Substitutions in a nanobody against a DUF86 protein

Target, a DUF86 domain-containing protein from Gammaproteobacteria (possibly one domain of it): MNYQAYSTALLEQVNLHSRQLDMLGNKSSPLNQVEKTAIERSLQIIVEAAIGCSKQLARKLNLIDRTDAYQNIEQAASECGVDQDWLPQLKGAVGMRNAIVHDYLNLNWQLIEDVLKTHKYRIVARFVRLVCTKLVEPKIETWE

Starting nanobody: EVQLVESGGGLVQAGGSLRLSCVASGISISNDVLAWYRQPPGNERDWVATIARSGTNYADSVKGRFTVSRDNAKNTLYLQMNSLEPEDTATYYCWDLEYVIWGQGTLVTVSS

A model of the two together, with the target as the first chain:
Amino acid sequence: MNYQAYSTALLEQVNLHSRQLDMLGNKSSPLNQVEKTAIERSLQIIVEAAIGCSKQLARKLNLIDRTDAYQNIEQAASECGVDQDWLPQLKGAVGMRNAIVHDYLNLNWQLIEDVLKTHKYRIVARFVRLVCTKLVEPKIETWE
Amino acid sequence: EVQLVESGGGLVQAGGSLRLSCVASGISISNDVLAWYRQPPGNERDWVATIARSGTNYADSVKGRFTVSRDNAKNTLYLQMNSLEPEDTATYYCWDLEYVIWGQGTLVTVSS
Repeated sequence: MNYQAYSTALLEQVNLHSRQLDMLGNKSSPLNQVEKTAIERSLQIIVEAAIGCSKQLARKLNLIDRTDAYQNIEQAASECGVDQDWLPQLKGAVGMRNAIVHDYLNLNWQLIEDVLKTHKYRIVARFVRLVCTKLVEPKIETWE
Repeated sequence: EVQLVESGGGLVQAGGSLRLSCVASGISISNDVLAWYRQPPGNERDWVATIARSGTNYADSVKGRFTVSRDNAKNTLYLQMNSLEPEDTATYYCWDLEYVIWGQGTLVTVSS
């Protein structure tokens, strides 16, 4: 696996969508339906990037690939030395992504507005950068 | 203003050497993960080398010929390119993982 090329592409995508959320969250005018759909998609992409890079780190380190998305994130957070204070927010992000993907008829848009106003998506983007930093580090070979 | 600026490109004969520089301004690159990429004419951008805290990695096509390094005091990333081949002809870019930014590129042309 070329982890550098993977990480560069992933971070560019996450950064693009994080900037879009920054812009849409700062609008003074009400959001229309096209903008709301774009916000939902950007949030999904950022969280899926966190899930995906966490799975890649597990593969790099010969760890168990968990079936649960948050469990993979929690494992990657441990490997990267991520502050325990982040874990509730990362868990909430996975829950939000699940609601966007699977529960569209019951999606609570007040929750999405809160994520935008408090910039909670930024901690997910920072998590992706930390995991990608770990992905591109040369493996330290330990024999015996 | 945050910038990465590459320099040191030029025309060189096959078998020759060049040293590229990437100077950062507006940010510190100390301990950042940094990479060199290259884009041959009419082709996609290809990974060349990475320098991270724990070491360096190279694409197979450049191993043993290219060396990536940095000078934290000068806020500069380097690529030493030896035993250049015509296939090394490309625009070379530096990239910083922490800030997710590219330089503008420097052209290297290797003639037969």

Residues are numbered sequentially along each chain, not by an antibody scheme. The target's site comprises helical residues Gln4, Ala5, Thr8, Leu11, Glu12, Asn15, Arg129, Cys132, Thr133 and Val136, plus loop residues Glu137 and Pro138. At the start, the nanobody's framework and CDR3 cover the stretch from Gln4 to Asn15, while all three CDRs reach the stretch from Cys132 to Glu137.

All structures and outcomes here are computed, and real binding may differ. Each candidate is made from, and compared with, the working design, initially the starting nanobody.

The nanobody's Val33, in CDR1, rests against the target's Val136. Good or bad for predicted binding: V33S?

Prediction: Bad, by a wide margin. The model finds no reliable binding arrangement. Serine is smaller and polar, so it probably leaves the hydrophobic Val136 poorly covered.

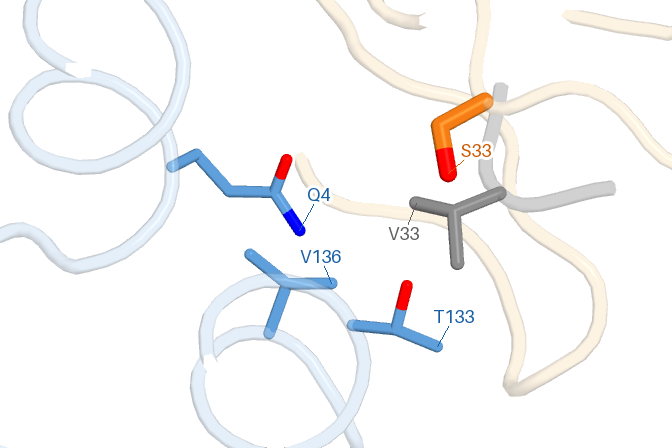
V33S beside target Gln4, Thr133 and Val136, with the old side chain gray, the new one orange and target residues blue. Only one of the repeated predictions is pictured each time, with dashes for its possible hydrogen bonds; only those that persist from model to model count as bonds in the text.

In CDR2, Thr50 grazes the target's Gln4, Arg53 has no lasting target contact, and Ser54 hydrogen-bonds to the target's Glu137. Do T50S, R53K and S54T together reduce predicted binding?

Prediction: Yes, they reduce it sharply. The complex becomes uncertain. Each substitution is chemically mild, and the contacts do not reveal which matters.

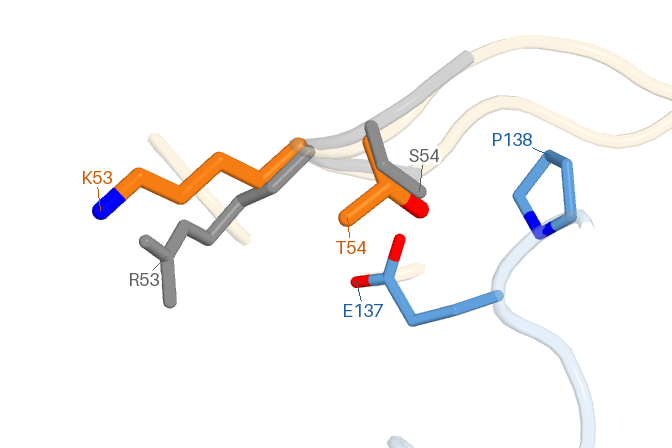
S54T and R53K overlaid on the earlier pose, near target Glu137 and Pro138.

Ala35 in CDR1 makes no regular contact with the target, while Thr50 and Gly55 in CDR2 brush target Gln4 and Pro138, respectively. Is predicted binding better after A35W, T50Q and G55M, or not?

Prediction: Not. It is much worse, with no dependable placement of the nanobody. All three residues grow, so crowding is plausible, but none can be singled out.

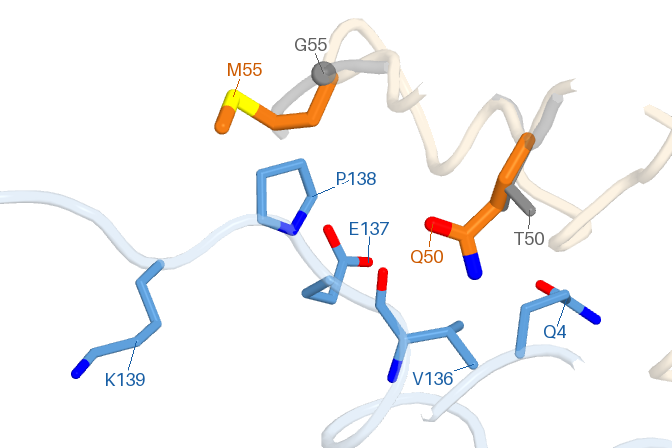
T50Q and G55M overlaid on the earlier pose, near target Gln4 and Val136 through Lys139.

Arg53 sits in CDR2 without a steady partner on the target. Judge the R53P candidate: does predicted binding drop?

Prediction: No, it climbs, and R53P enters the working design. Pro53 has no steady partner either, and neighboring Ser54 loses its hydrogen bond to the target's Glu137. The contacts do not explain the gain, though proline may restrict the loop to a useful shape.

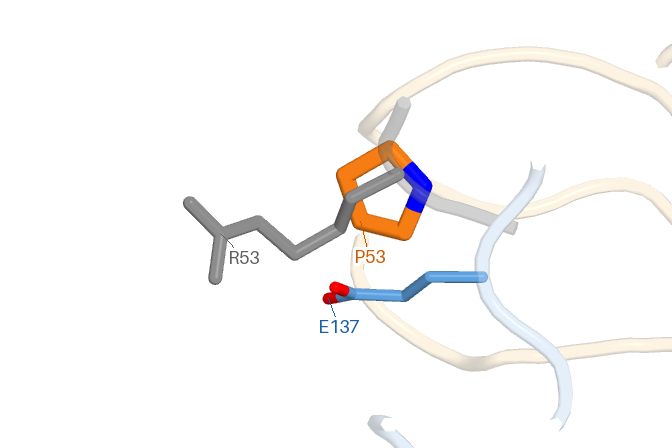
R53P with target Glu137.

Gly55, in CDR2, lies at the edge of the target's Pro138. Can the G55R candidate out-bind the working design in the model?

Prediction: No, it falls far short. No convincing complex forms. Glycine permits backbone turns that other residues resist, so arginine may distort the loop or simply lack room.

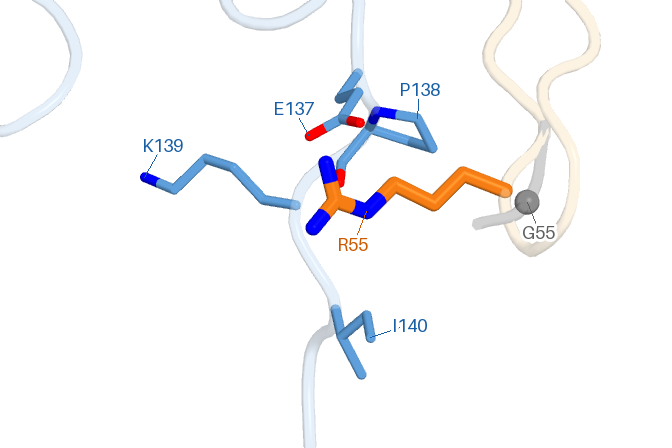
G55R overlaid on the earlier pose, near target Glu137 through Ile140.

Trp95, at the base of CDR3, hydrogen-bonds to the target's Thr8 and lies against Thr8 and Glu12. Good or bad for predicted binding: W95N?

Prediction: Very bad. The nanobody's position becomes unclear. Asparagine can form hydrogen bonds, but it probably cannot replace the broad ring that covers this part of the helix.

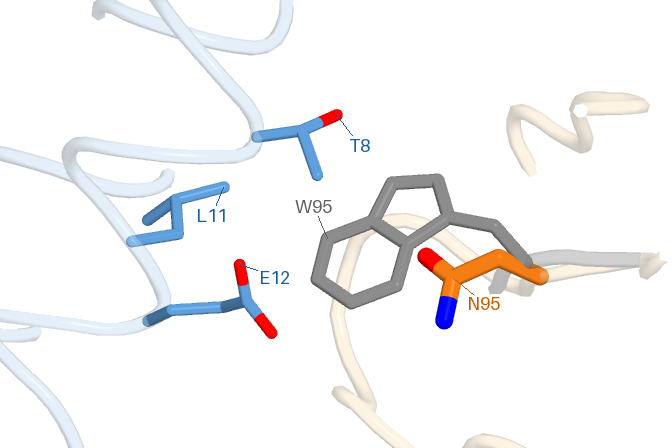
W95N overlaid on the earlier pose, with target Thr8, Leu11 and Glu12.

Ser54 in CDR2 now only skims the target's Glu137 and Pro138. Does S54D reduce predicted binding?

Prediction: Yes, it reduces it greatly, leaving no trustworthy arrangement. A negative charge near Glu137 could be repelled, although a change in loop shape could also be responsible.

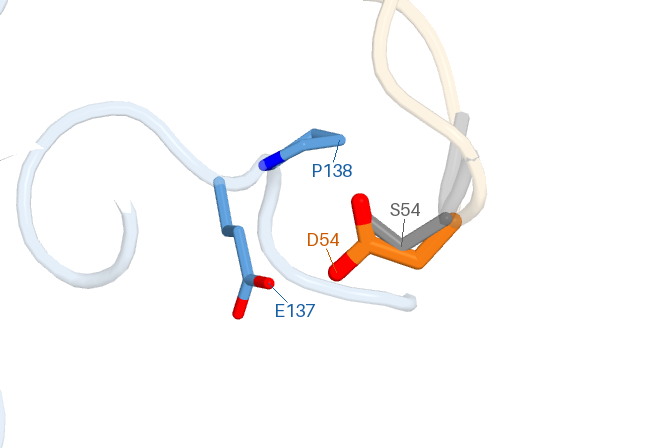
S54D overlaid on the earlier pose, beside target Glu137 and Pro138.

In CDR2, Ser54 lightly touches target Glu137 and Pro138, and Asn57 does the same with Gln4 and Pro138. Leu97 in CDR3 nestles against target Leu11, Cys132 and Val136. Is predicted binding better after S54R, N57R and L97G, or not?

Prediction: Not. It is far worse, and the model cannot settle on a complex. Losing leucine's hydrophobic surface is one possible cause and adding long, charged side chains is another. This candidate cannot separate them.

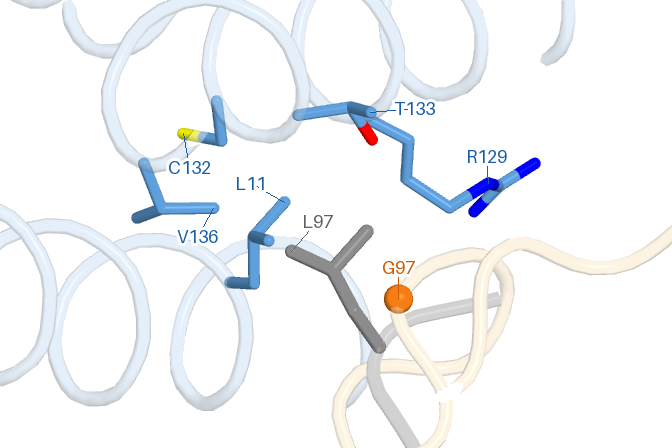
L97G with target Leu11, Arg129, Cys132, Thr133 and Val136.

The working design still has Ser54 in CDR2, just within reach of target Glu137 and Pro138. Judge the S54Y candidate: does predicted binding drop?

Prediction: Yes, it drops steeply, with no clear docking position. Tyrosine keeps a hydroxyl but puts it on a large ring. Since a neutral residue fares poorly here too, charge repulsion cannot be the whole story at this position.

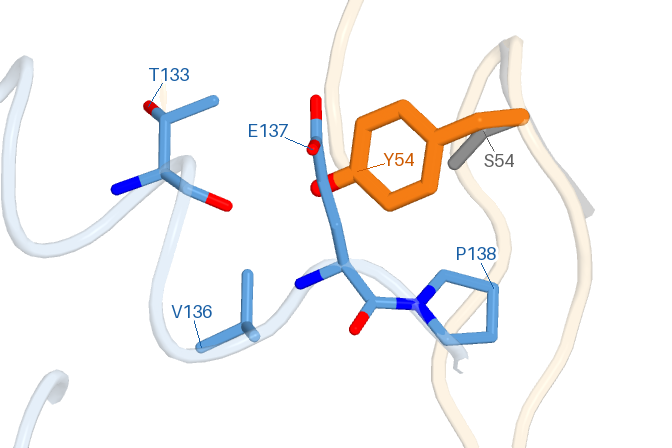
S54Y overlaid on the earlier pose, near target Thr133, Val136, Glu137 and Pro138.

Leu97 of CDR3 contacts the target's Leu11, Cys132 and Val136. Can the L97R candidate out-bind the working design in the model?

Prediction: No, it falls well short, and the interface is no longer well defined. Arginine likely suits this hydrophobic patch poorly, and the target's nearby Arg129 carries the same charge.

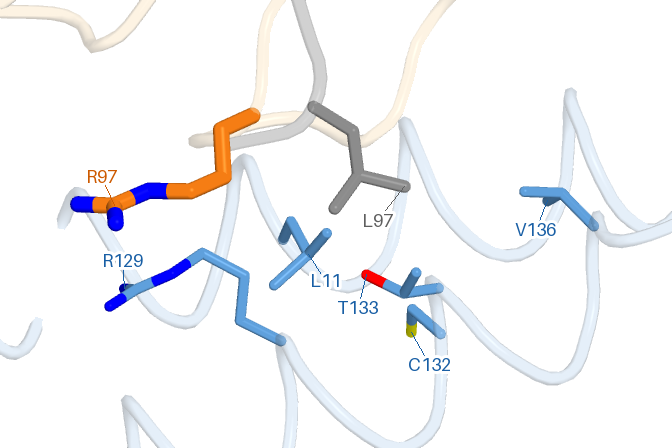
L97R among target Leu11, Arg129, Cys132, Thr133 and Val136.

In CDR2, Thr50 now presses against and hydrogen-bonds to the target's Gln4, while Gly55 grazes Pro138. Val100 in CDR3 leans on target Leu11 and Asn15. Good or bad for predicted binding: T50W, G55R and V100A together?

Prediction: Bad, and markedly so. No reliable complex emerges. G55R alone already causes a large loss, so this says little about the bulkier Trp50 or the smaller Ala100.

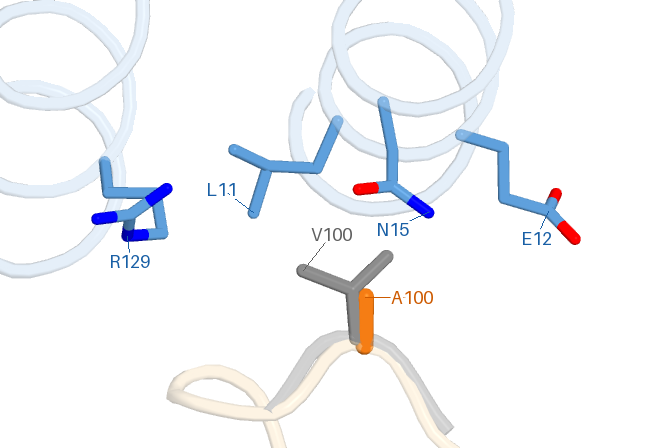
V100A overlaid on the earlier pose, with target Leu11, Glu12, Asn15 and Arg129.

Asn57, in CDR2, makes only glancing contact with target Gln4 and Pro138. Does N57D reduce predicted binding?

Prediction: No, it increases it greatly, and N57D joins R53P in the working design. Asp57 settles against Pro138, and the nanobody's framework Trp47 gains a hydrogen bond to Gln4. Aspartate is nearly the same shape as asparagine but is negatively charged. No salt bridge appears, so the benefit may come from a closer fit of this side of the nanobody.

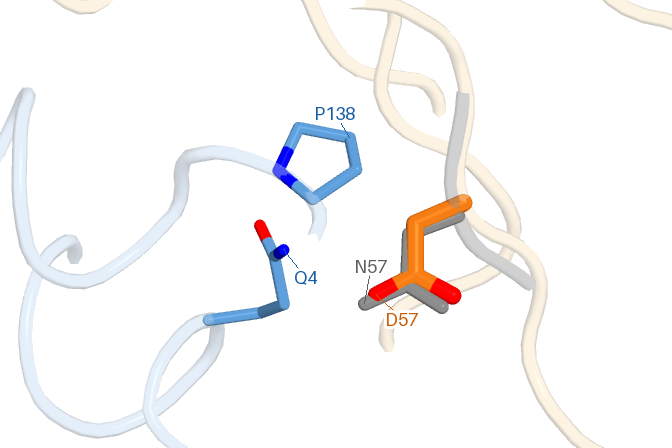
N57D with target Gln4 and Pro138.

In this working design, Ser54 of CDR2 brushes target Glu137, Pro138 and Ile140. Is predicted binding better after S54G, or not?

Prediction: Not. It is much worse, with no consistent placement. Shrinking the residue proves costly, as does enlarging or charging it. Such faint contacts do not account for that, so serine may help to hold the shape of CDR2.

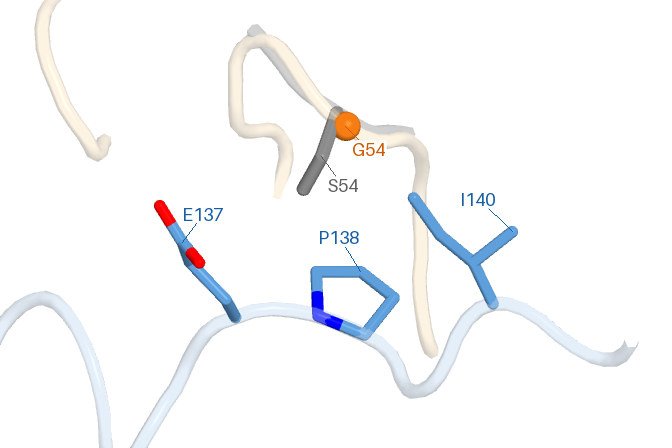
S54G overlaid on the earlier pose, near target Glu137, Pro138 and Ile140.

Leu97 in CDR3 now sits against target Leu11, Thr133 and Val136. Judge the L97G candidate: does predicted binding drop?

Prediction: Yes, it drops heavily, and the model loses a credible complex. Removing this side chain is therefore damaging on its own. Together with L97R, the result suggests that the patch needs hydrophobic bulk to fill it.

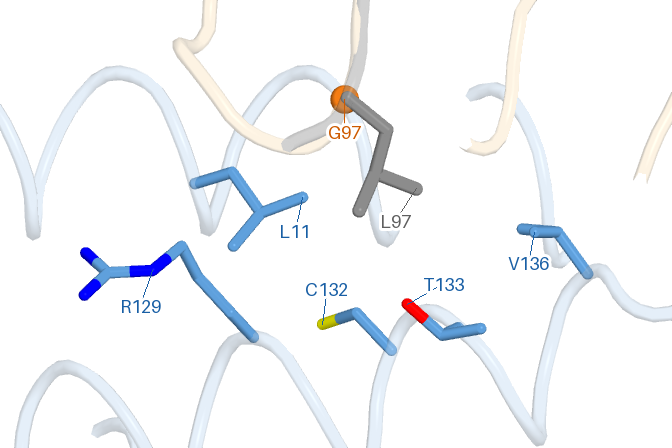
L97G beside target Leu11, Arg129, Cys132, Thr133 and Val136.

Asp32 in CDR1 and Tyr99 in CDR3 have no persistent target contacts, and Glu98 in CDR3 just reaches the target's Arg129. Can the candidate with D32H, E98Q and Y99E out-bind the working design in the model?

Prediction: Yes, it can, and all three substitutions are kept. Gln98 hydrogen-bonds to the target's Thr133, while His32 and Glu99 stay without steady contacts. Glutamine's amide can both donate and accept hydrogen bonds, which suits a threonine hydroxyl. That bond may contribute, but no candidate isolates it.

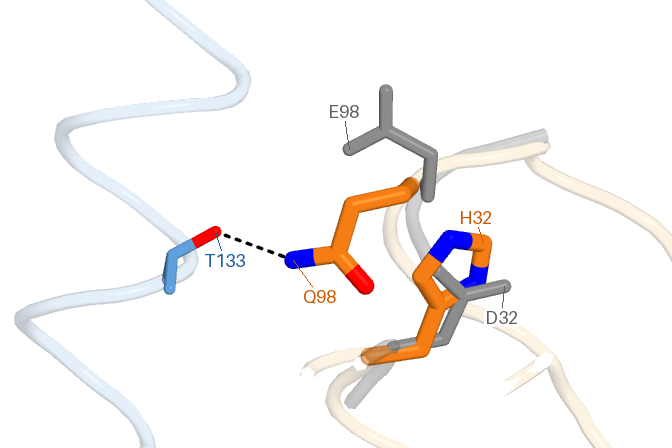
E98Q and D32H with target Thr133.

The best design overall carries D32H, R53P, N57D, E98Q and Y99E. Its interface is modelled with confidence, and its predicted binding is far better than that of the starting nanobody.

Final sequence: EVQLVESGGGLVQAGGSLRLSCVASGISISNHVLAWYRQPPGNERDWVATIAPSGTDYADSVKGRFTVSRDNAKNTLYLQMNSLEPEDTATYYCWDLQEVIWGQGTLVTVSS

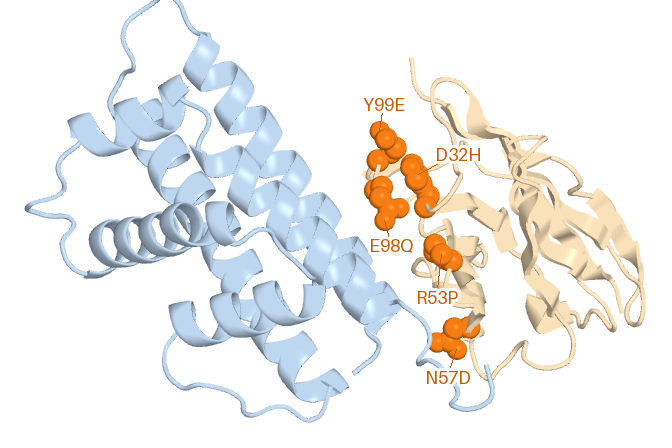
The whole final complex, with the target pale blue, the nanobody pale orange and side chains that differ from the start as orange spheres.

For this target, the predictions favor aromatic cover over the helix bearing Thr8 and Glu12. The nanobody's Tyr37 and Trp95 pack against and hydrogen-bond to Thr8, and Trp102 does both with Glu12. Of these, only Trp95 is tested. The predictions also favor hydrophobic side chains: Leu97 against target Leu11, Thr133 and Val136, and Val33, which starts out against Val136. Val100 covers target Leu11 and Asn15, though it is never changed alone.

Around that core, the modelled interface uses hydrogen bonds from the nanobody's Trp47 and Thr50 to Gln4 and from Gln98 to Thr133. Near the target's loop, the predictions favor a CDR2 with Pro53, Ser54, Gly55 and Asp57, the last resting on Pro138. They argue against shrinking Trp95 to asparagine, making Val33 polar, removing or charging the Leu97 side chain, putting arginine at 55, or replacing Ser54, however slight its contacts look.